The starting design was a nanobody modelled against S-adenosylmethionine decarboxylase proenzyme from Bacillota. Every structure and effect described here was predicted, and none rests on a measurement.

Target sequence: MRALGRHVLAEVYGCSFEILNDIKKVEEIMVKAALEAGAEIREVCFHKFSPQGVSGVVVISESHLAIHTWPELGYAAVDVFTCGERVNPWDACRYLTEKFKAADVHATEIERGVIEPPQAAAVNL

Starting nanobody: QVQLVESGGGLVQAEGSLRLSCLVSGDVESVLLTGWYRQAPGKQREFVARILPDGSTKYADSVRGRFTISKDNSKKTLYLQMGSLQPEDTAVYYCRLQARQDYWGQGTQVTVSS

Predicted structure:
């Protein structure tokens, strides 16, 4: 049975300090990654840390994308959480990997909302 | 079922060349990255080179200028052209493909004699 959501956790390595520390560029990449995956954007919130680093969330109709960067390590932690069938989270991950020009990536998909509908639909509660 | 099968390894003299191939059988969606890694006896597996779907490449410093990664999507094959080989390049070379799953080949031995 299909889960309610697909959650891709991506470890993105070997990115340039300049890209990962540029809040405007990180936001642009994340928003475009969502659009490439077929998502509809609802809200965008990004924050630049001192002395470096960017954290942000792109809220989409089908859940969200999130990122936190460590420019000093060339590393970003990315998650892409989607529900429904229209948005493909792996398309977002491909776009991100290319635009961040990652040297390496390790990504894993986790199913979210694994609920057994027959047992859950047994509403004798 | 997706499989990665390496070929082209062998014994070669120092300063020689080899071309490794990695055939990808099966259909793989949403490829994030393909690349080559190597493991010498008693050492951890190390990055050699990778190519992204847009064709951009990166190399380990130890092989830059001597090795070239490429791919032929129509043949579903990844290549590593290795030139100016040295004894320290002796290792088992692994093909890797990161998509929804992280696929690895079984490896091919490259031995460089002095």
């Amino acid at each position: 049975m299909r889960a309610l959501g697909r959650h891709v956790l991506a470890e993105v390595y070997g990115c340039s300090f300049e890209i990962l520390n540029d809040i405007k560029k990180v936001e642009e990449i994340m928003v475009k990654a969502a659009l490439e995956a077929g998502a509809e954007i609802r809200e965008v919130c990004f924050h630049k840390f001192s002395p470096q680093g960017v954290s942000g969330v792109v809220v989409i109709s089908e859940s969200h994308l999130a990122i936190h960067t460590w420019p000093e390590l060339g590393y970003a932690a990315v998650d892409v959480f989607t529900c429904g069938e229209r948005v493909n989270p792996w398309d977002a991950c491909r776009y991100l990997t290319e635009k961040f020009k990652a040297a390496d990536v390790h990504a894993t998909e986790i199913e979210r909302g694994v609920i057994e509908p027959p047992q859950a639909a047994a509403v004798n509660l | 079922q997706v499989q990665l099968v390496e070929s082209g390894g062998g014994l070669v003299q120092a300063e020689g060349s080899l071309r490794l191939s990695c055939l990808v059988s099966g259909d793989v969606e949403s490829v994030l990255l393909t690349g080559w890694y190597r493991q010498a006896p008693g050492k951890q597996r190390e990055f050699v080179a990778r190519i992204l779907p847009d064709g951009s490449t990166k190399y380990a410093d130890s092989v830059r200028g001597r090795f070239t990664i490429s791919k032929d999507n129509s043949k579903k094959t990844l290549y590593l052209q290795m030139g100016s080989l040295q004894p320290e390049d002796t290792a088992v070379y692994y093909c890797r493909l990161q998509a929804r799953q992280d696929y690895w080949g079984q490896g091919t031995q490259v031995t460089v004699s002095s």

Numbering is sequential along each chain, not by an antibody scheme. The nanobody lay across a target helix and the strand following it. In CDR1, S30 touched target W90, L32 nestled among target W90, C93, R94 and V105, and L33 rested on the strand. CDR2 covered the helix near target E98, while its R50 and K58 hydrogen-bonded to the target backbone. Framework Y37 and CDR3 residues R96 and Q98 made polar contacts along the strand.

## Trial 1

The CDR2 replacements P53V/G55E increased predicted affinity and were carried into the working design. P53 had touched target R94 and E98, whereas valine kept only R94. Position 55 had no stable contact before or after, so the contacts did not explain the gain.

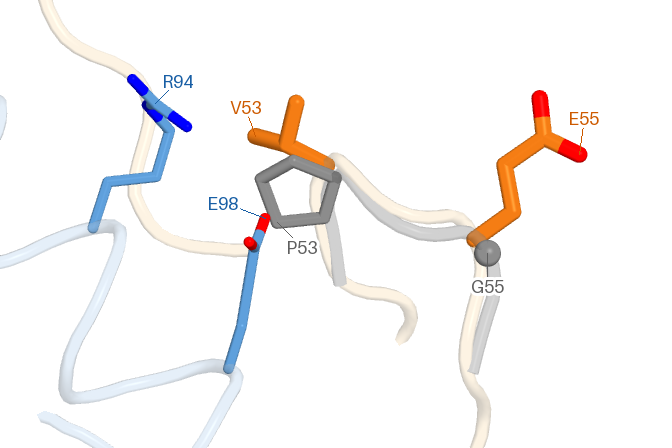
P53V/G55E near target R94 and E98, with old side chains in gray, new ones in orange and target residues in blue. Each close-up shows one of several predicted models, with close polar atoms joined by dashes; a bond that most other predictions lack is treated as absent in the text.

## Trial 2

With L33D/R50L, predicted affinity decreased sharply, and the pair was dropped. The variant could not be placed reliably. In CDR1, L33 had rested on target D104 and V105, where aspartate would put like charges together. In CDR2, leucine could not reproduce the hydrogen bonds from R50 to the backbone of target A102 and A103. Either change could have been responsible.

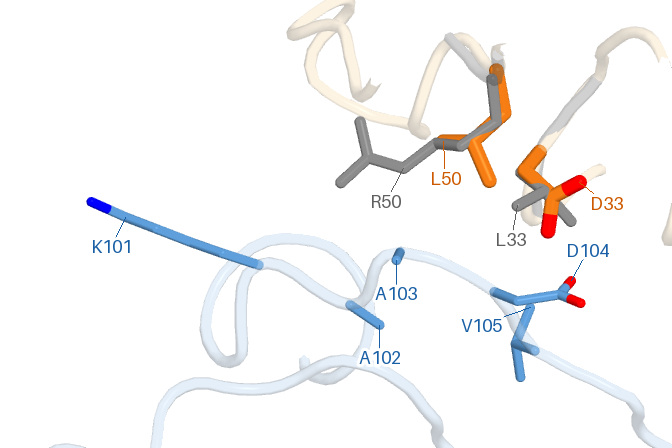
L33D/R50L overlaid on the earlier pose, beside target K101 through V105.

## Trial 3

L32F/D54A caused a large decrease in predicted affinity and was not kept. In CDR1, phenylalanine retained the leucine's contacts and added target T97, but binder S30 lost target W90. In CDR2, alanine preserved the backbone hydrogen bond to target E98 while removing both packing and a nearby like charge. The bulkier ring may have shifted CDR1, or the lost packing may have mattered.

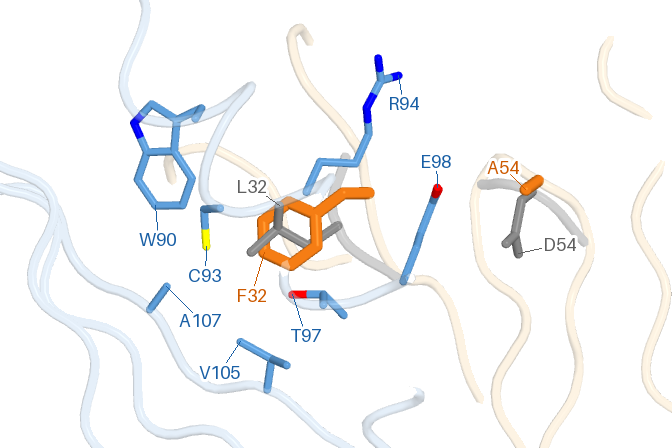
L32F/D54A with target W90, C93, R94, T97, E98 and V105.

## Trial 4

Predicted affinity fell steeply with R50E/Q98L, leaving the working design unchanged. No dependable binding mode emerged. Glutamate could not donate the hydrogen bonds that R50 had made to the target backbone. In CDR3, Q98 had leaned on target H106 and bonded to the backbone of target A107, a polar role that a leucine side chain could not fill.

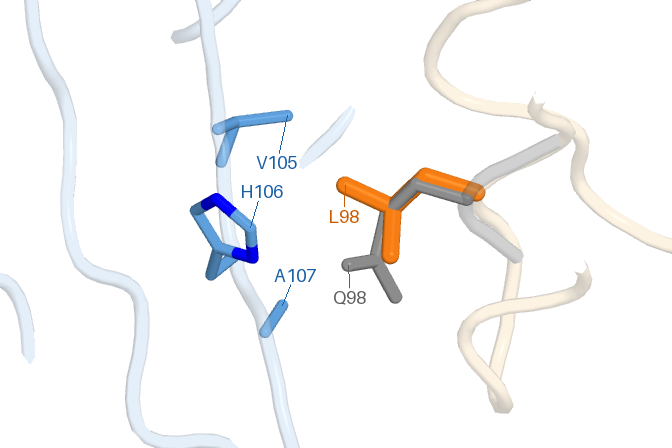
Q98L superimposed on the earlier pose, with target V105, H106 and A107.

## Trial 5

R50D/D54S, both in CDR2, greatly decreased predicted affinity and were discarded. The variant's placement was uncertain. Serine removed a negative charge near target E98, but any benefit was hidden. A short, acidic side chain at binder position 50 probably suited the backbone carbonyls of target A102 and A103 poorly.

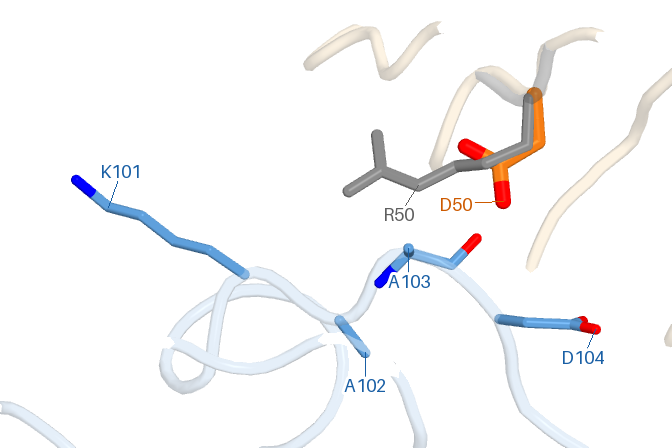
R50D laid over the earlier pose, next to target K101 through D104.

## Trial 6

L52D/D102N was set aside after a large decrease in predicted affinity. Its new contacts could not be trusted. In CDR2, L52 had lain against target T97 and E98, while D102 in CDR3 had only grazed target H106. Exchanging a hydrophobic contact for an acid beside the target glutamate seemed the likelier cause, although it was not tested alone.

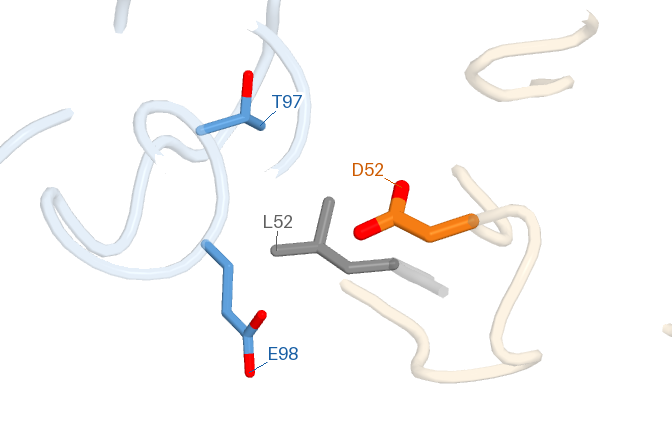
L52D beside target T97 and E98.

## Trial 7

The CDR2 pair D54N/K58H lowered predicted affinity substantially and was rejected. No clear pose remained. K58 had bonded to the backbone of target G14 and K101, and histidine, shorter and mostly neutral, may have failed to reach them. Asparagine should have eased repulsion from target E98, but its own effect was unknown.

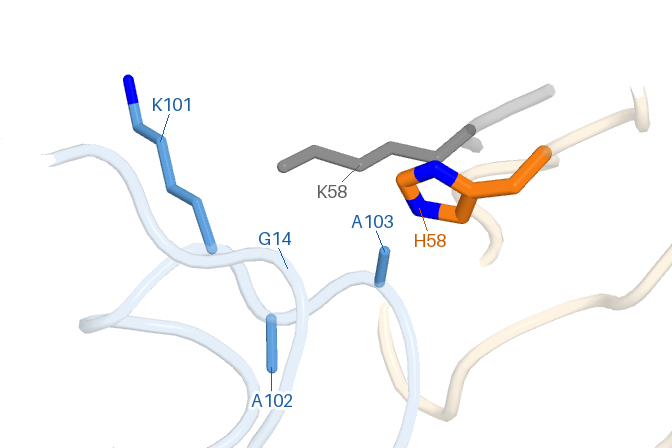
K58H with target G14, K101, A102 and A103.

## Trial 8

Under R50K/D102S, predicted affinity decreased heavily, so the working design stood. The complex was poorly defined even though lysine preserved the positive charge. Since binder D102 had made little contact, this suggested that the backbone of target A102 and A103 favored arginine's reach and multiple hydrogen-bond donors. An effect of the serine could not be excluded.

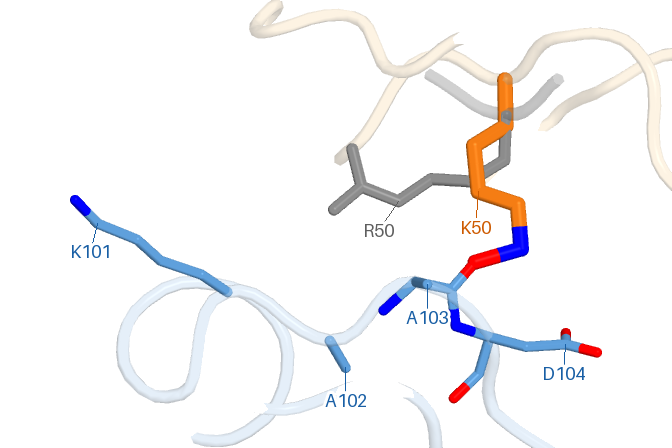
R50K near target K101 through D104.

## Trial 9

A large decrease in predicted affinity followed L32E/R100K, and neither replacement was retained. The variant had no reliable orientation. Glutamate probably fitted badly where L32 had covered the nonpolar surface of target W90, C93 and V105. In CDR3, lysine may also have weakened the contacts of R100, which had touched W90 and formed a salt bridge with target E109.

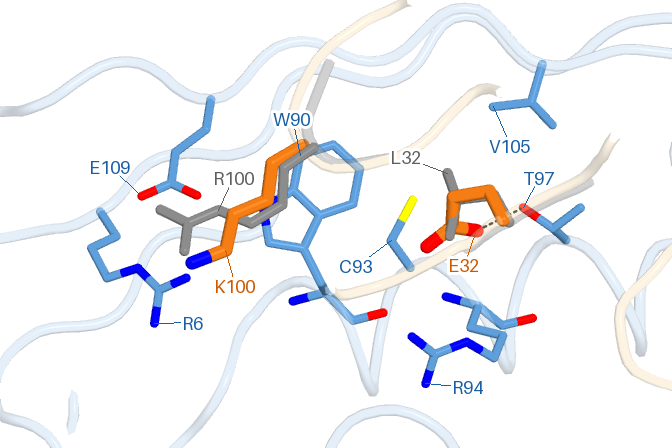
L32E/R100K among target R6, W90, C93, R94, V105 and E109.

## Trial 10

Predicted affinity increased with T34M/D102T, which joined the working design. Position 34 in CDR1 still made no lasting contact, and position 102 in CDR3 still only brushed target H106. Elsewhere, binder L32 lost target V105, R50 lost its bond to target A103, and R100 lost its salt bridge. The contacts thus offered no explanation, though better internal packing or less negative charge was a possibility.

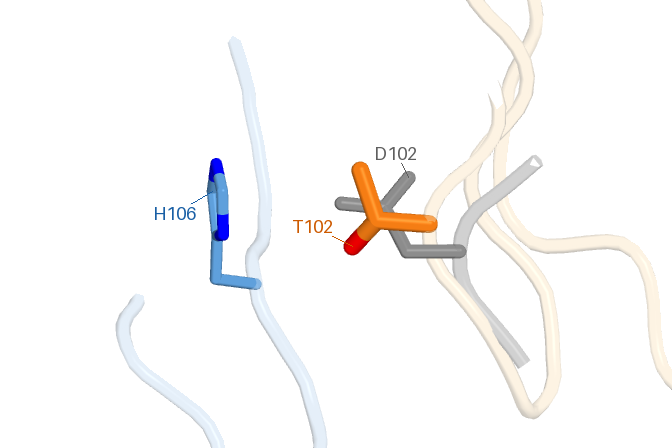
D102T beside target H106.

## Trial 11

R100L/T102I in CDR3 sharply decreased predicted affinity and was not adopted. Leucine kept the contact with target W90 and removed a like charge near target R6. Isoleucine settled against target H106, and binder Q98 gained packing with target A107. These apparent improvements did not account for the result; the loop may simply have favored polar side chains.

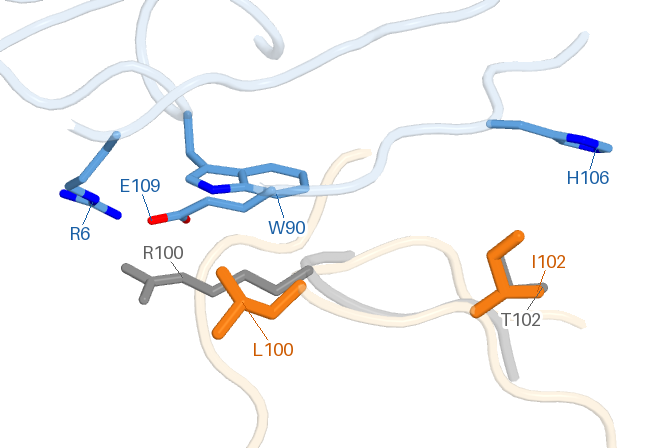
R100L/T102I with target R6, W90, H106 and E109.

## Trial 12

The CDR1 replacements S30F/L32F brought a steep decrease in predicted affinity and were dropped. F30 reached target N88 as well as W90, and F32 added target T97 and V105. However, binder D54 lost its backbone hydrogen bond to target E98. As in trial 3, extra bulk may have displaced the binder, though L32F was not isolated in either case.

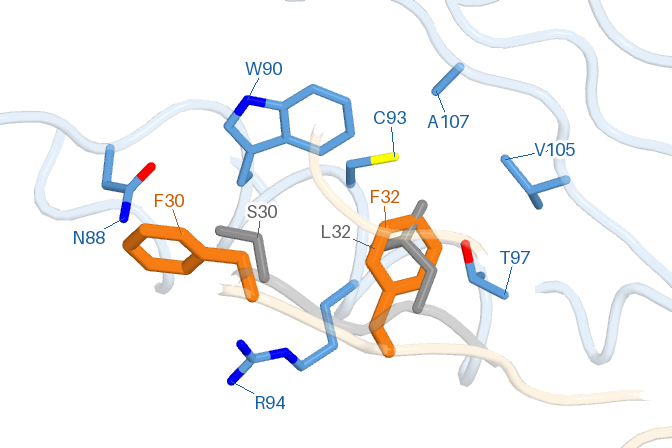
S30F/L32F against target N88, W90, C93, R94, T97 and V105.

## Trial 13

With L33R/Q98I, predicted affinity was far lower, and the working design stayed as it was. No trustworthy pose was found. Arginine might have paired with target D104, but it may have been too long for the space L33 had filled. Isoleucine lacked the amide with which binder Q98 could bond to the backbone of target A107.

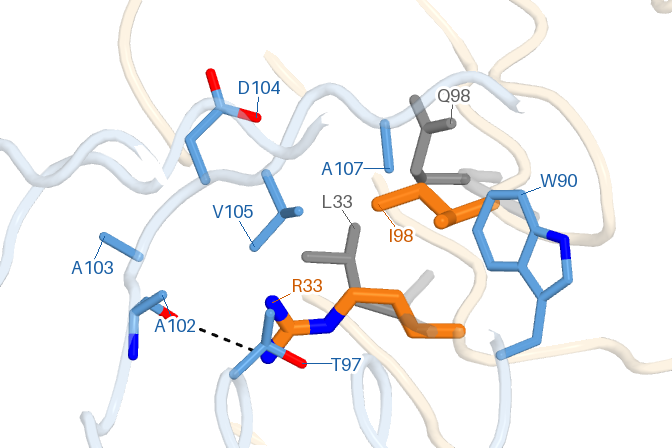
L33R/Q98I with target residues including D104, V105 and A107.

## Trial 14

R50F/L52Y decreased predicted affinity by a wide margin and went no further. The binding geometry was unresolved. Phenylalanine could not supply the hydrogen bond from R50 to target A102, and tyrosine may have crowded target T97 and E98, where leucine had fitted.

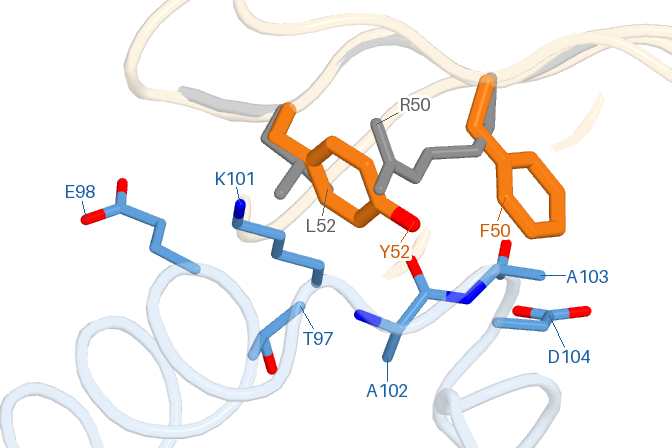
R50F/L52Y placed on the earlier pose, with target T97, E98 and K101 through D104.

## Trial 15

Predicted affinity decreased greatly with V53W/R96N, so both were discarded. The variant found no convincing placement. In CDR3, R96 had formed a salt bridge with target D104 and hydrogen bonds to target H106 and the V105 backbone. Short, neutral asparagine was unlikely to sustain that network. Tryptophan in CDR2 may also have crowded target R94.

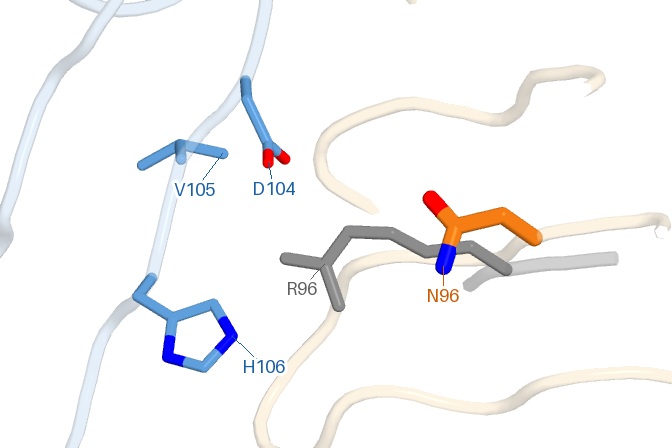
R96N next to target D104, V105 and H106.

## Trial 16

S30D/V31I in CDR1 increased predicted affinity and entered the working design. Aspartate kept the serine's contact with target W90 but lay near the like-charged target D91. Isoleucine, like valine before it, only skimmed target R94. The contacts gave no clear reason for the increase, and neither replacement could be credited alone.

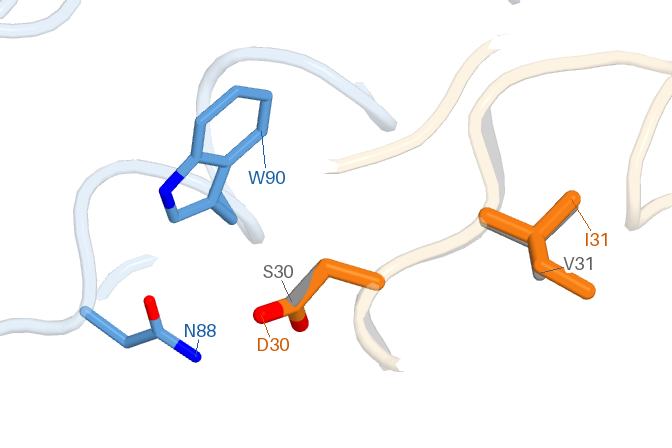
S30D/V31I near target N88 and W90.

## The final design

The best design came from trial 16 and carried S30D/V31I/T34M/P53V/G55E/D102T. Its predicted affinity was far higher than at the start, and its interface was modelled with confidence.

Final nanobody: QVQLVESGGGLVQAEGSLRLSCLVSGDVEDILLMGWYRQAPGKQREFVARILVDESTKYADSVRGRFTISKDNSKKTLYLQMGSLQPEDTAVYYCRLQARQTYWGQGTQVTVSS

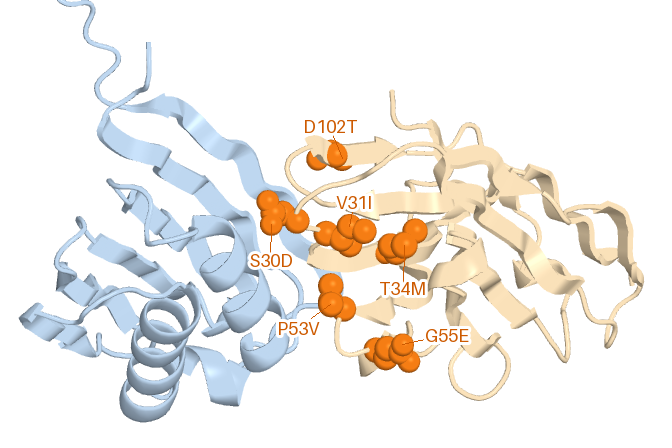
The whole final complex, with the target in pale blue, the binder in pale orange and side chains that differ from the start as orange spheres.

## What the predictions favored

Along the target strand and nearby loops, the predictions favored long hydrogen-bond donors. Binder R50, K58, R96 and Q98 all reached the target backbone, while R96 and Y37 engaged target D104. Every variant lacking R50 fared far worse, including the lysine one, although each carried a second replacement.

Medium-sized aliphatic side chains suited the packing positions: binder L32 by target W90, L33 on the strand, and L52 and V53 on the helix. Binder D54 and R100 were also retained despite nearby like charges, and the small, polar T102 ended up hydrogen-bonded to target H106.

The gains came from paired replacements at lightly contacting or noncontacting positions. The predictions argued against shortening the donors, putting charges or aromatic rings at the aliphatic positions, or making CDR3 more hydrophobic, even when that added contacts.